# Side-chain swaps in a minibinder against an Erysipelothrix DAK2 domain-containing protein

The target is a DAK2 domain-containing protein from Erysipelothrix.

Target sequence: MKLEQYELWIQEFNALIQDNEELLNHYDTMSGDGDHGTNIVQGSKAVLEMMERRPYSDHSQFMKQVGLTLLAKLEGACGPLYGAAFNTMALHTFDPSNVMFHTGYEAIAKRGQTPRDHPMLKVWQHFADSDVLEVAIPKKHKLEEQVITIANSADPGAFSSYLLFQAWLNVFGE

Starting minibinder: MSDRRRGSGRAALRRKLARVARQLRQFRRNLRRARGRPMTPGERDRLRFLRARYRKLRGEVRRR

Folding the sequences together gives this model.
């Protein structure tokens, strides 16, 4: 069931975020940003609380609710970026996954005026431009190999984005 | 087995340990495949944090 798989994806993402809370905070202090890791963990918890109330009935509405929750509860620069990404992707949940993620990539780039060479956008671009996220075709370990250096560049936005896509592969890959 | 809070807490802790163990194994595999270069500072930190997280969770599981 598509809705159930989308819920599992976001549950897995939140679990991975929480597993890496200390590292996200560490990367945040290294970048001089001060709050990206803390904000991402806080937003992750807000999404879990929203999911307990289930204010949606299909996977497109689910994605919209995730975007709205992150926009409202994920403080700092990441909130508008993740909010825009999920709100835009919610309109494309019937497209192939790489096409959907490409709309998220573009939303992040436009919303934040984020440079295309920023590590977060490099992670999104890598997954959005790749066919490895097609459920029937690509092997999940290939995606990890191709992005590992960018994801661990000490940028909390890049690392949290990597965890989002890792969660996707954990649920939809096989 | 009727104590849902106690049983759930221990089971949740074991699931978290397994999840962190998988992350550590996957990351070590990826580093080996990239072994033509030294680790970046960020990669070194991730290895350190994953190992520390794993050891802490293993200790908590042993204490129950």
């Amino acid at each position: 069931m598509k809705l159930e798989q989308y819920e599992l994806w976001i549950q897995e993402f939140n679990a991975l975020i929480q597993d890496n809370e200390e590292l996200l905070n560490h990367y945040d202090t290294m970048s001089g940003d001060g709050d990206h890791g803390t904000n991402i963990v806080q937003g992750s918890k807000a999404v879990l609380e929203m999911m307990e109330r289930r204010p949606y009935s299909d996977h497109s509405q689910f994605m919209k609710q995730v975007g709205l929750t992150l926009l409202a509860k994920l403080e700092g620069a990441c909130g508008p970026l993740y909010g825009a990404a999920f709100n835009t992707m919610a309109l494309h949940t019937f497209d192939p996954s790489n096409v959907m993620f490409h709309t998220g990539y573009e939303a992040i780039a436009k919303r934040g005026q984020t440079p295309r060479d920023h590590p977060m956008l490099k992670v999104w671009q890598h997954f959005a431009d790749s066919d490895v996220l097609e459920v029937a075709i690509p092997k999940k370990h290939k995606l990890e190999e191709q992005v590992i250096t960018i994801a661990n560049s000490a940028d909390p936005g890049a690392f949290s984005s990597y965890l989002l896509f890792q969660a996707w592969l954990n649920v939809f890959g096989e | 087995m009727s104590d849902r809070r106690r049983g759930s807490g221990r089971a949740a802790l074991r699931r978290k340990l397994a999840r962190v163990a998988r992350q550590l194994r996957q990351f070590r595999r990826n580093l080996r495949r990239a072994r033509g270069r030294p680790m970046t500072p960020g990669e070194r930190d991730r290895l350190r944090f994953l190992r520390a997280r794993y050891r802490k969770l293993r200790g908590e599981v042993r204490r129950r």

All structures and binding effects described here are computed predictions rather than measurements.

## Contacts along the two binder helices

The first step builds Lys16→Arg/Arg46→Lys into the parent, the best design so far, and gives a far weaker predicted binder. In the parent, Lys16 of helix 1 grazes target Asp19, while Arg46 of helix 2 rests on target Leu23 and Phe159. Both swaps conserve charge, so side-chain shape may matter, but the variant has no reliable pose to inspect. The starting design remains the parent.

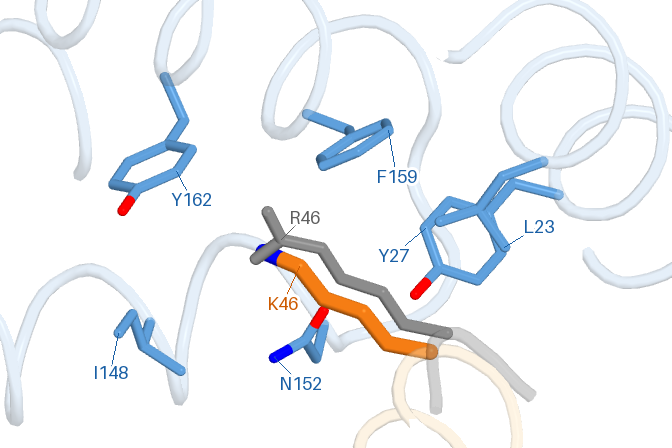
Arg46→Lys near target Leu23, Tyr27 and Phe159, with the old side chain gray, the new one orange and target residues blue. Only one of the repeated predictions is pictured each time, with dashes for its possible hydrogen bonds; only those that persist from model to model count as bonds in the text.

With Arg33→Gln/Asp45→Tyr, predicted affinity worsens. Arg33, in helix 1, lies against target His141 and Glu145 and forms a salt bridge with the latter; the shorter, neutral glutamine holds no stable contact. In helix 2, Tyr45 packs against target Leu23 and His26 but lacks the aspartate's hydrogen bond to His26. Binder Arg19 and Phe49 also lose some packing, and the variant is discarded.

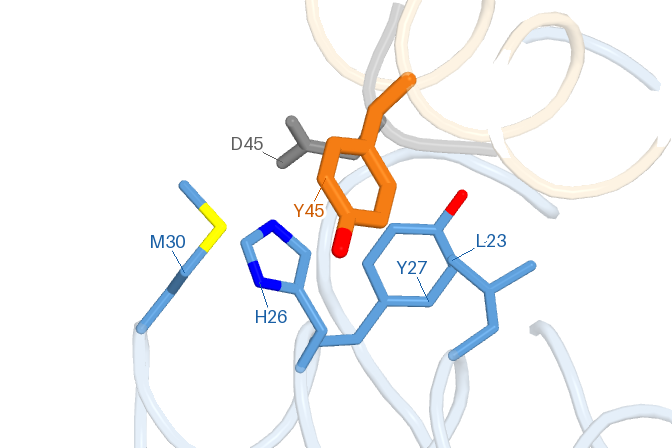
Asp45→Tyr with target Leu23, His26, Tyr27 and Met30.

Arg19→Tyr/Arg37→Leu is expected to impair binding severely. The parent's Arg19, in helix 1, covers target Ala15 and Leu16 and pairs with Asp19, while Arg37, in the connecting loop, hydrogen-bonds to target Thr149. Tyrosine cannot form the salt bridge, nor leucine the hydrogen bond. Either loss could explain why the variant cannot be placed dependably, and the parent stays.

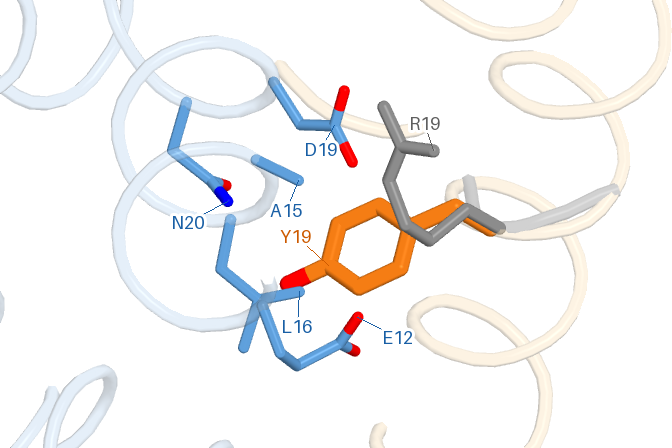
Arg19→Tyr overlaid on the parent's pose, near target Ala15, Leu16 and Asp19.

Next to the parent, Lys16→Glu/Phe27→Ser/Phe49→Thr/Arg53→Lys binds far worse in the model. Phe27 of helix 1 normally meets target Ile148 and Asn152, and Phe49 of helix 2 meets target Glu22, Leu23 and His26. Small polar residues would bury much less surface than these rings. Positions 16 and 53 only skim target Asp19, although Glu16 could repel it. No trustworthy pose emerges, and the set is dropped.

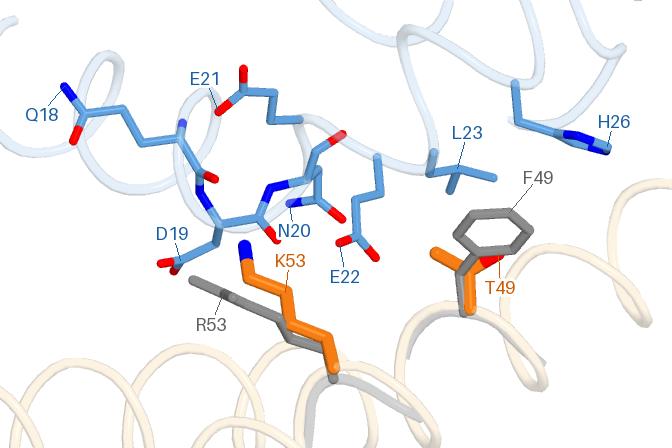
Phe49→Thr and Arg53→Lys overlaid on the parent's pose, near target Asp19, Glu22, Leu23 and His26.

Arg19→Glu/Asn30→Pro/Asp45→Glu/Arg53→Glu, placed in the parent, shifts predicted binding very unfavorably. Two arginines near target Asp19 become acids that would tend to repel it. Proline may distort helix 1 where Asn30 touches target Ile148, and Glu45 lengthens the side chain bonded to target His26. With the pose unresolved, these possibilities cannot be separated, and no swap is kept.

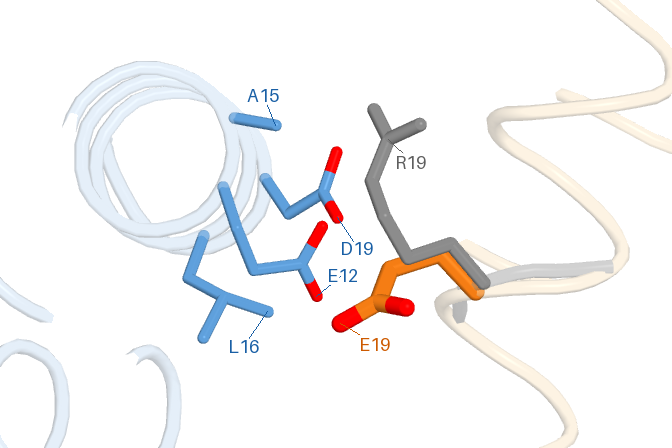
Arg19→Glu overlaid on the parent's pose, near target Glu12, Ala15, Leu16 and Asp19.

## Positions facing target His26, Tyr27 and Glu144

Once Gln26→Leu/Gly42→Gln is introduced, the design becomes a much weaker predicted binder. Gln26, in helix 1, has only glancing contact with target Glu144 and Gln166. Gly42, in helix 2, hydrogen-bonds through its backbone to target Tyr27. An added side chain might crowd that approach in the parent's arrangement, though the variant's own placement is uncertain. The parent is retained.

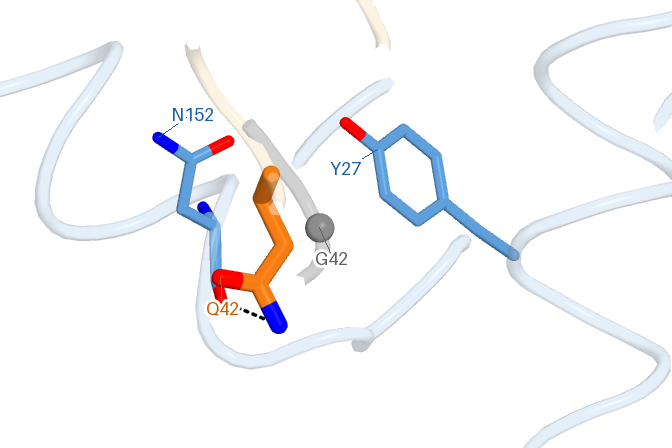
Gly42→Gln with target Tyr27 and Asn152.

The Arg33→Tyr/Asp45→Glu/Arg48→Glu/Leu50→Phe variant is modelled as far weaker than the parent. It removes the charge that pairs with target Glu145 and again lengthens the partner of target His26. In helix 2, Arg48 and Leu50 originally just brush target His26 and Asn20, respectively. The added acidity may suit this carboxylate-rich surface poorly, but there is no credible pose to confirm it, and the variant is set aside.

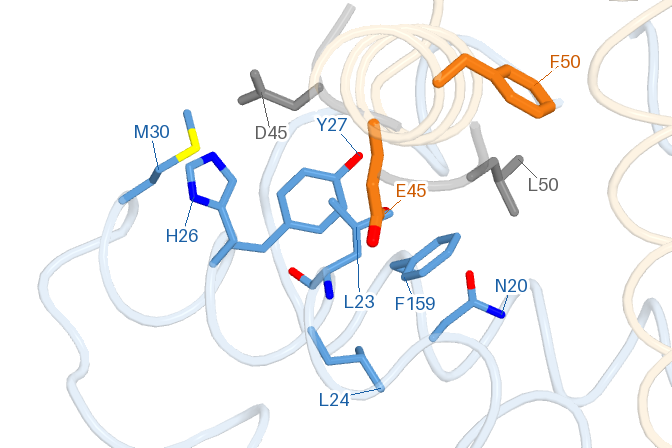
Asp45→Glu and Leu50→Phe overlaid on the parent's pose, near target Asn20, Leu23 and His26.

For Arg46→Ala/Arg53→Leu, computed affinity falls. Ala46 gives up the arginine's packing against target Leu23 and Phe159 and only grazes Tyr27. Leu53 trades a slight contact with target Asp19 for packing against Glu22. The binder shifts, and its Arg19 and Val20 lose contacts with target Ala15, Leu16 and Asp19. The new packing apparently fails to compensate, so the parent stands.

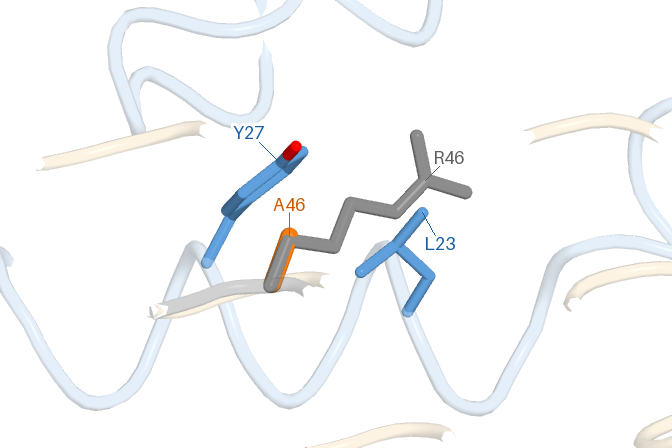
Arg46→Ala with target Leu23 and Tyr27, the old binder overlaid on the new pose.

Phe27→Arg/Gly42→Tyr/Glu43→Arg/Arg48→His is predicted to damage binding heavily. It replaces the ring beside target Ile148 with a charge, adds bulk beside target Tyr27 and alters a marginal contact with target His26. It also reverses the charge of Glu43 in helix 2, which hydrogen-bonds to target Thr149 and lies against Asn152. Any of these could underlie the failure to find a convincing pose, and none is adopted.

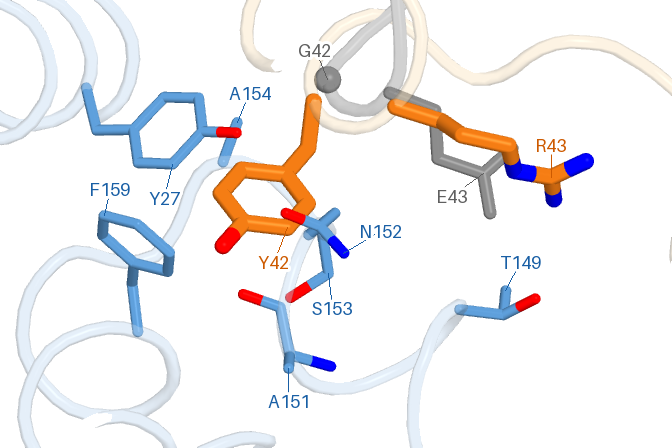
Gly42→Tyr and Glu43→Arg overlaid on the parent's pose, near target Tyr27, Thr149 and Asn152.

## Helix 1 and the connecting loop

Compared with the parent, Arg4→Thr/Arg35→Gly binds better in the model. Neither position 4, early in helix 1, nor position 35, in the loop, holds a lasting target contact before or after. Elsewhere, binder Arg53 gains a salt bridge to target Asp19. Glycine might ease the turn between the helices, but the local contacts do not explain the gain. This variant becomes the parent.

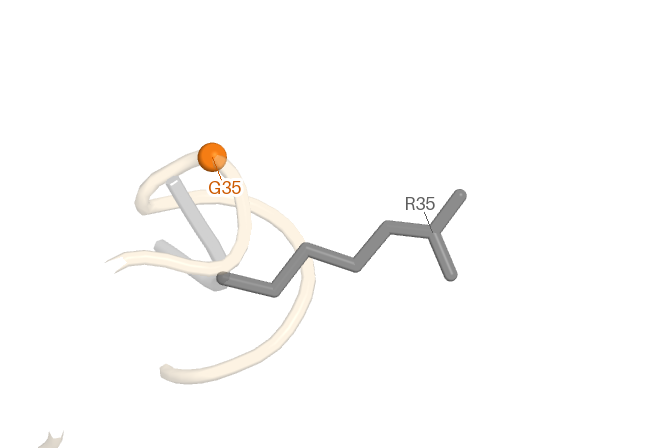
Arg35→Gly, with no target residue near enough to draw.

Gln26→His/Asn30→Thr/Ala34→His/Asp45→Gln leaves predicted binding about where it was. In the new parent, Gln26 hydrogen-bonds to target Glu144; the histidine instead leans on target His141. Thr30 firms up light contacts, packing against target Glu144, Glu145 and Ile148. His34, late in helix 1, bonds to the backbone of target Glu145, which alanine scarcely reaches, and meets Ile148.

Against this, Gln45 still touches target His26 but loses the hydrogen bond. Binder Arg46 leaves target Asn152, and the Arg53 salt bridge disappears. Gains and losses seem to cancel, and the parent is unchanged.

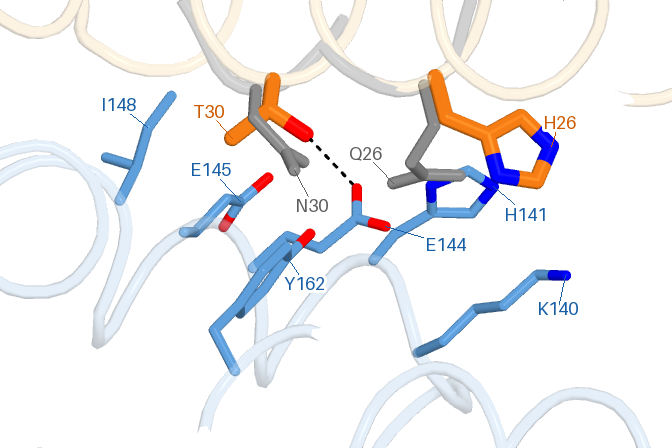
Asn30→Thr and Gln26→His near target His141, Glu144, Glu145 and Ile148.

Once Gln23→Ser/Gly42→Gln is introduced, the binder is expected to be far weaker. Gln23, in helix 1, rests on target Leu16 and hydrogen-bonds to Asp19 and Asn20, a span serine is probably too short to cover. Gln42 again adds bulk where glycine approaches target Tyr27. The pose is indeterminate, and the pair is not retained.

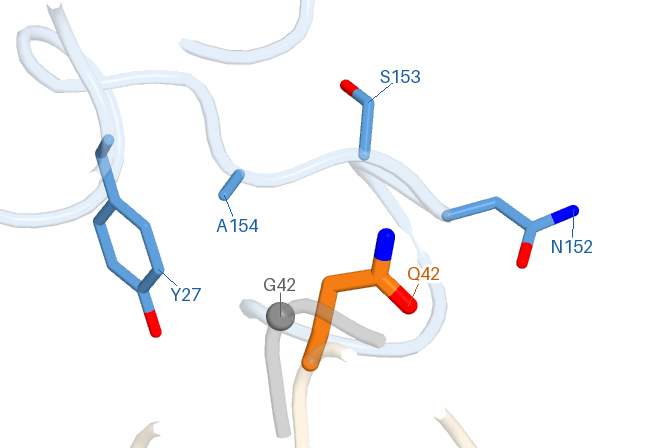
Gly42→Gln with target Tyr27, Asn152, Ser153 and Ala154.

Built from the same parent, Gln23→Ser/Ala34→Val is the weaker predicted binder. Ser23 keeps none of the glutamine's contacts with target Leu16, Asp19 and Asn20. Val34 extends alanine's faint touch on target Glu145 into packing against Glu145 and Ile148. In this arrangement the lost hydrogen bonds plausibly outweigh the extra buried surface, and the variant is dropped.

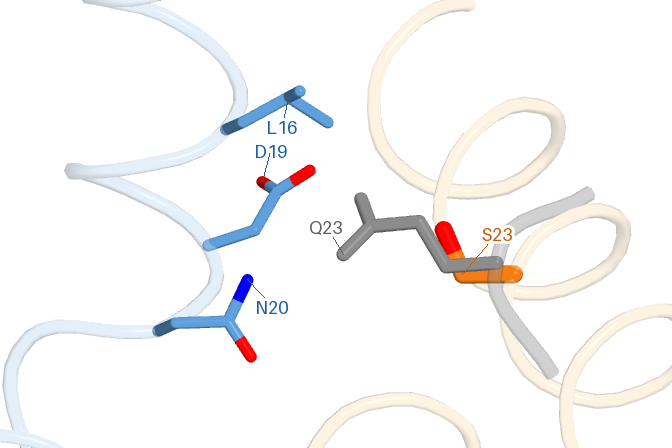
Gln23→Ser with target Leu16, Asp19 and Asn20.

With Gln26→Phe/Ala34→Val, predicted affinity improves. Phe26 exchanges the hydrogen bond to target Glu144 for packing against Gln166, and Val34 sits against target Glu145. The salt bridge from binder Arg53 to target Asp19 is lost. Larger nonpolar side chains may more than repay these exposed polar interactions, although neither swap is tested alone. Both pass into the new parent.

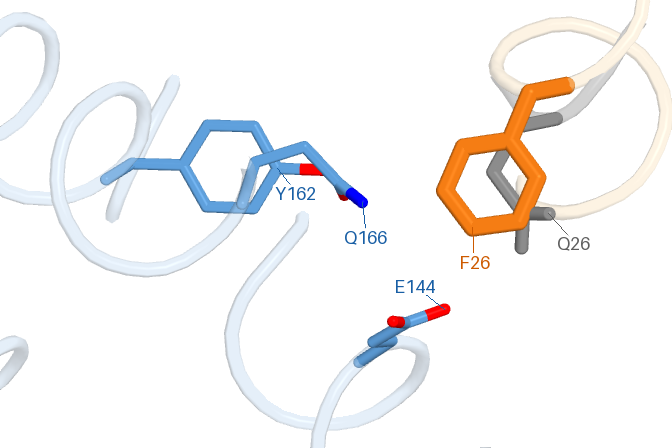
Gln26→Phe with target Glu144, Tyr162 and Gln166.

## Positions facing target Leu23, Tyr27 and Phe159

Phe26→Leu/Arg46→Ala is expected to weaken binding greatly. It removes the ring against target Gln166 and shortens the side chain that spans target Leu23, Asn152 and Phe159 in this parent. Shrinking both may leave too little contact surface if nothing replaces it. The model yields no dependable pose, and the parent is kept.

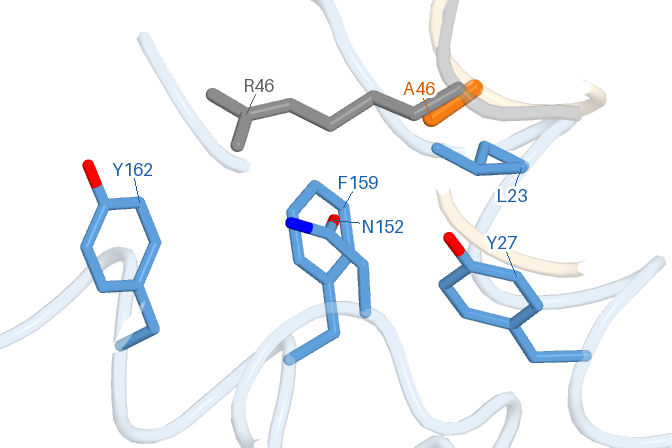
Arg46→Ala overlaid on the parent's pose, near target Leu23, Asn152 and Phe159.

Next to the parent, Gln23→Ser/Gly42→Gln/Arg46→Ala/Arg48→Ser is predicted to bind better. The binder settles into a shifted pose. Ser23 keeps a hydrogen bond to target Asn20, though it leaves Leu16 and Asp19. Gln42 trades glycine's backbone bond to target Tyr27 for packing against Ser153 and Ala154. Ala46 now meets Tyr27 in place of Leu23, Asn152 and Phe159, while Ser48 loses a slight contact with target His26. Binder Arg22 takes over the salt bridge to target Asp19 from Arg19, which now packs against that residue as Val20 withdraws.

Three of these swaps appear earlier in weaker variants, so their value seems to depend on context. Small side chains at 23 and 46 may let the binder reseat itself so that Gln42 fits, perhaps helped by Phe26. No swap can be credited individually, and all four are carried forward.

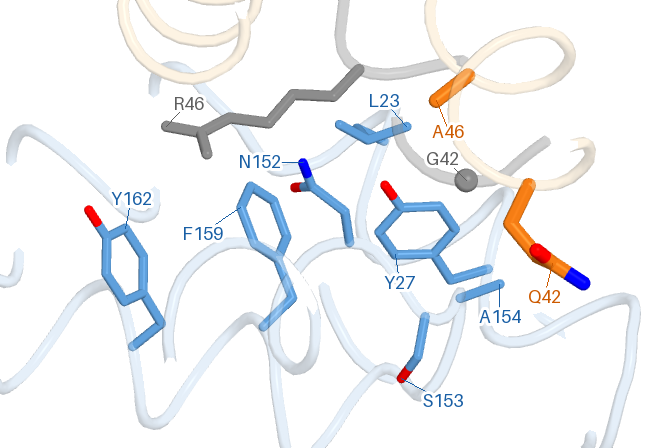
Arg46→Ala and Gly42→Gln near target Leu23, Tyr27, Ser153 and Ala154.

## The outer parts of the binder

Ala12→Glu/Arg15→Glu, placed in this parent, leaves computed binding essentially unchanged. Both helix 1 positions lack persistent target contacts before and after, which probably explains why added acidity is tolerated here. Binder Arg19 gains a hydrogen bond to target Gln18 without evident benefit, and the swaps are not adopted.

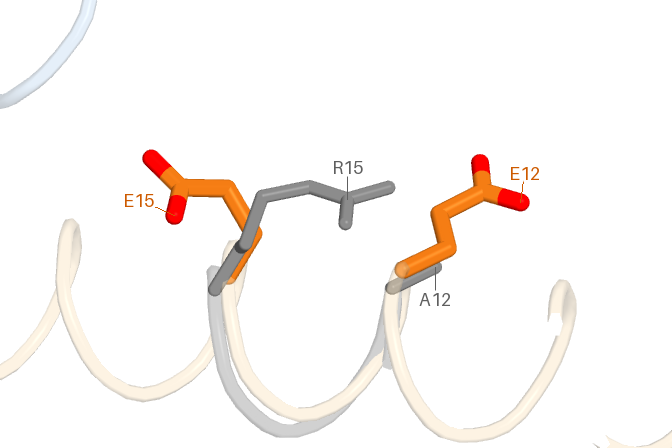
Ala12→Glu and Arg15→Glu, with no target residue near enough to draw.

Once Ser8→Ala/Arg64→Val is introduced, the design is predicted to be about as tight a binder as before. Position 8 lies early in helix 1 and position 64 at the C terminus. Neither engages the target steadily with either side chain, consistent with the neutral result, and the parent stays.

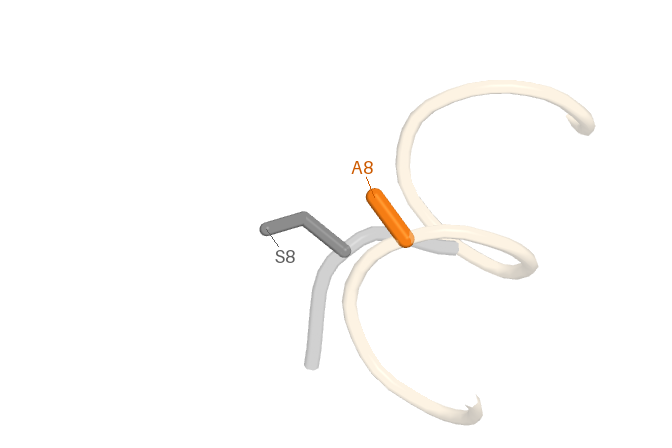
Ser8→Ala, with no target residue near enough to draw.

## The resulting interface

The best design carries Arg4→Thr/Gln23→Ser/Gln26→Phe/Ala34→Val/Arg35→Gly/Gly42→Gln/Arg46→Ala/Arg48→Ser. Its interface is modelled with confidence, and its predicted binding is far better than that of the starting design.

Final minibinder: MSDTRRGSGRAALRRKLARVARSLRFFRRNLRRVGGRPMTPQERDALSFLRARYRKLRGEVRRR

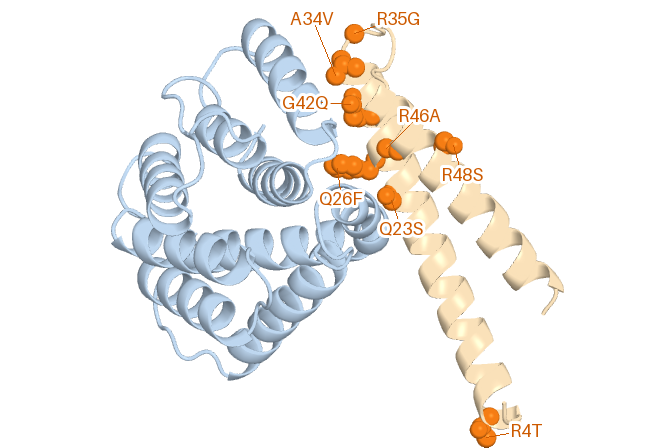
The final complex, with the target pale blue, the binder pale orange and side chains that differ from the start shown as orange spheres.

The predictions favor aromatic side chains at three binder positions. In the final model, Phe26 lies against target Leu16, Phe159, Tyr162, Leu163 and Gln166, Phe27 against Asn152, and Phe49 against Glu22, Leu23 and His26. Smaller side chains extend this surface: binder Val34 and Asn30 at target Ile148, and Leu50 at target Leu23.

The target's acids appear to call for arginine, with binder Arg22, Arg33 and Arg53 pairing with target Asp19, Glu144 and Glu22, respectively, and Arg19 also lying against Asp19. Polar binder residues supply hydrogen bonds, from Arg37 to target Thr149, Glu43 to Asn152 and Asp45 to His26, although the last can be lost in a neutral variant. Ser23 at target Asn20, Gln42 at Ser153 and Ala154, and Ala46 at Tyr27 are favored as a group, alongside Ser48, in the shifted pose.

The predictions argue against acids facing target Asp19, proline within helix 1, leucine at binder position 26, and removal of Phe27, Phe49, Arg19, Arg33 or Arg37. They also discourage introducing the swaps at 23, 42 and 46 piecemeal. Because every variant combines several swaps, these preferences are better supported for combinations than for single residues.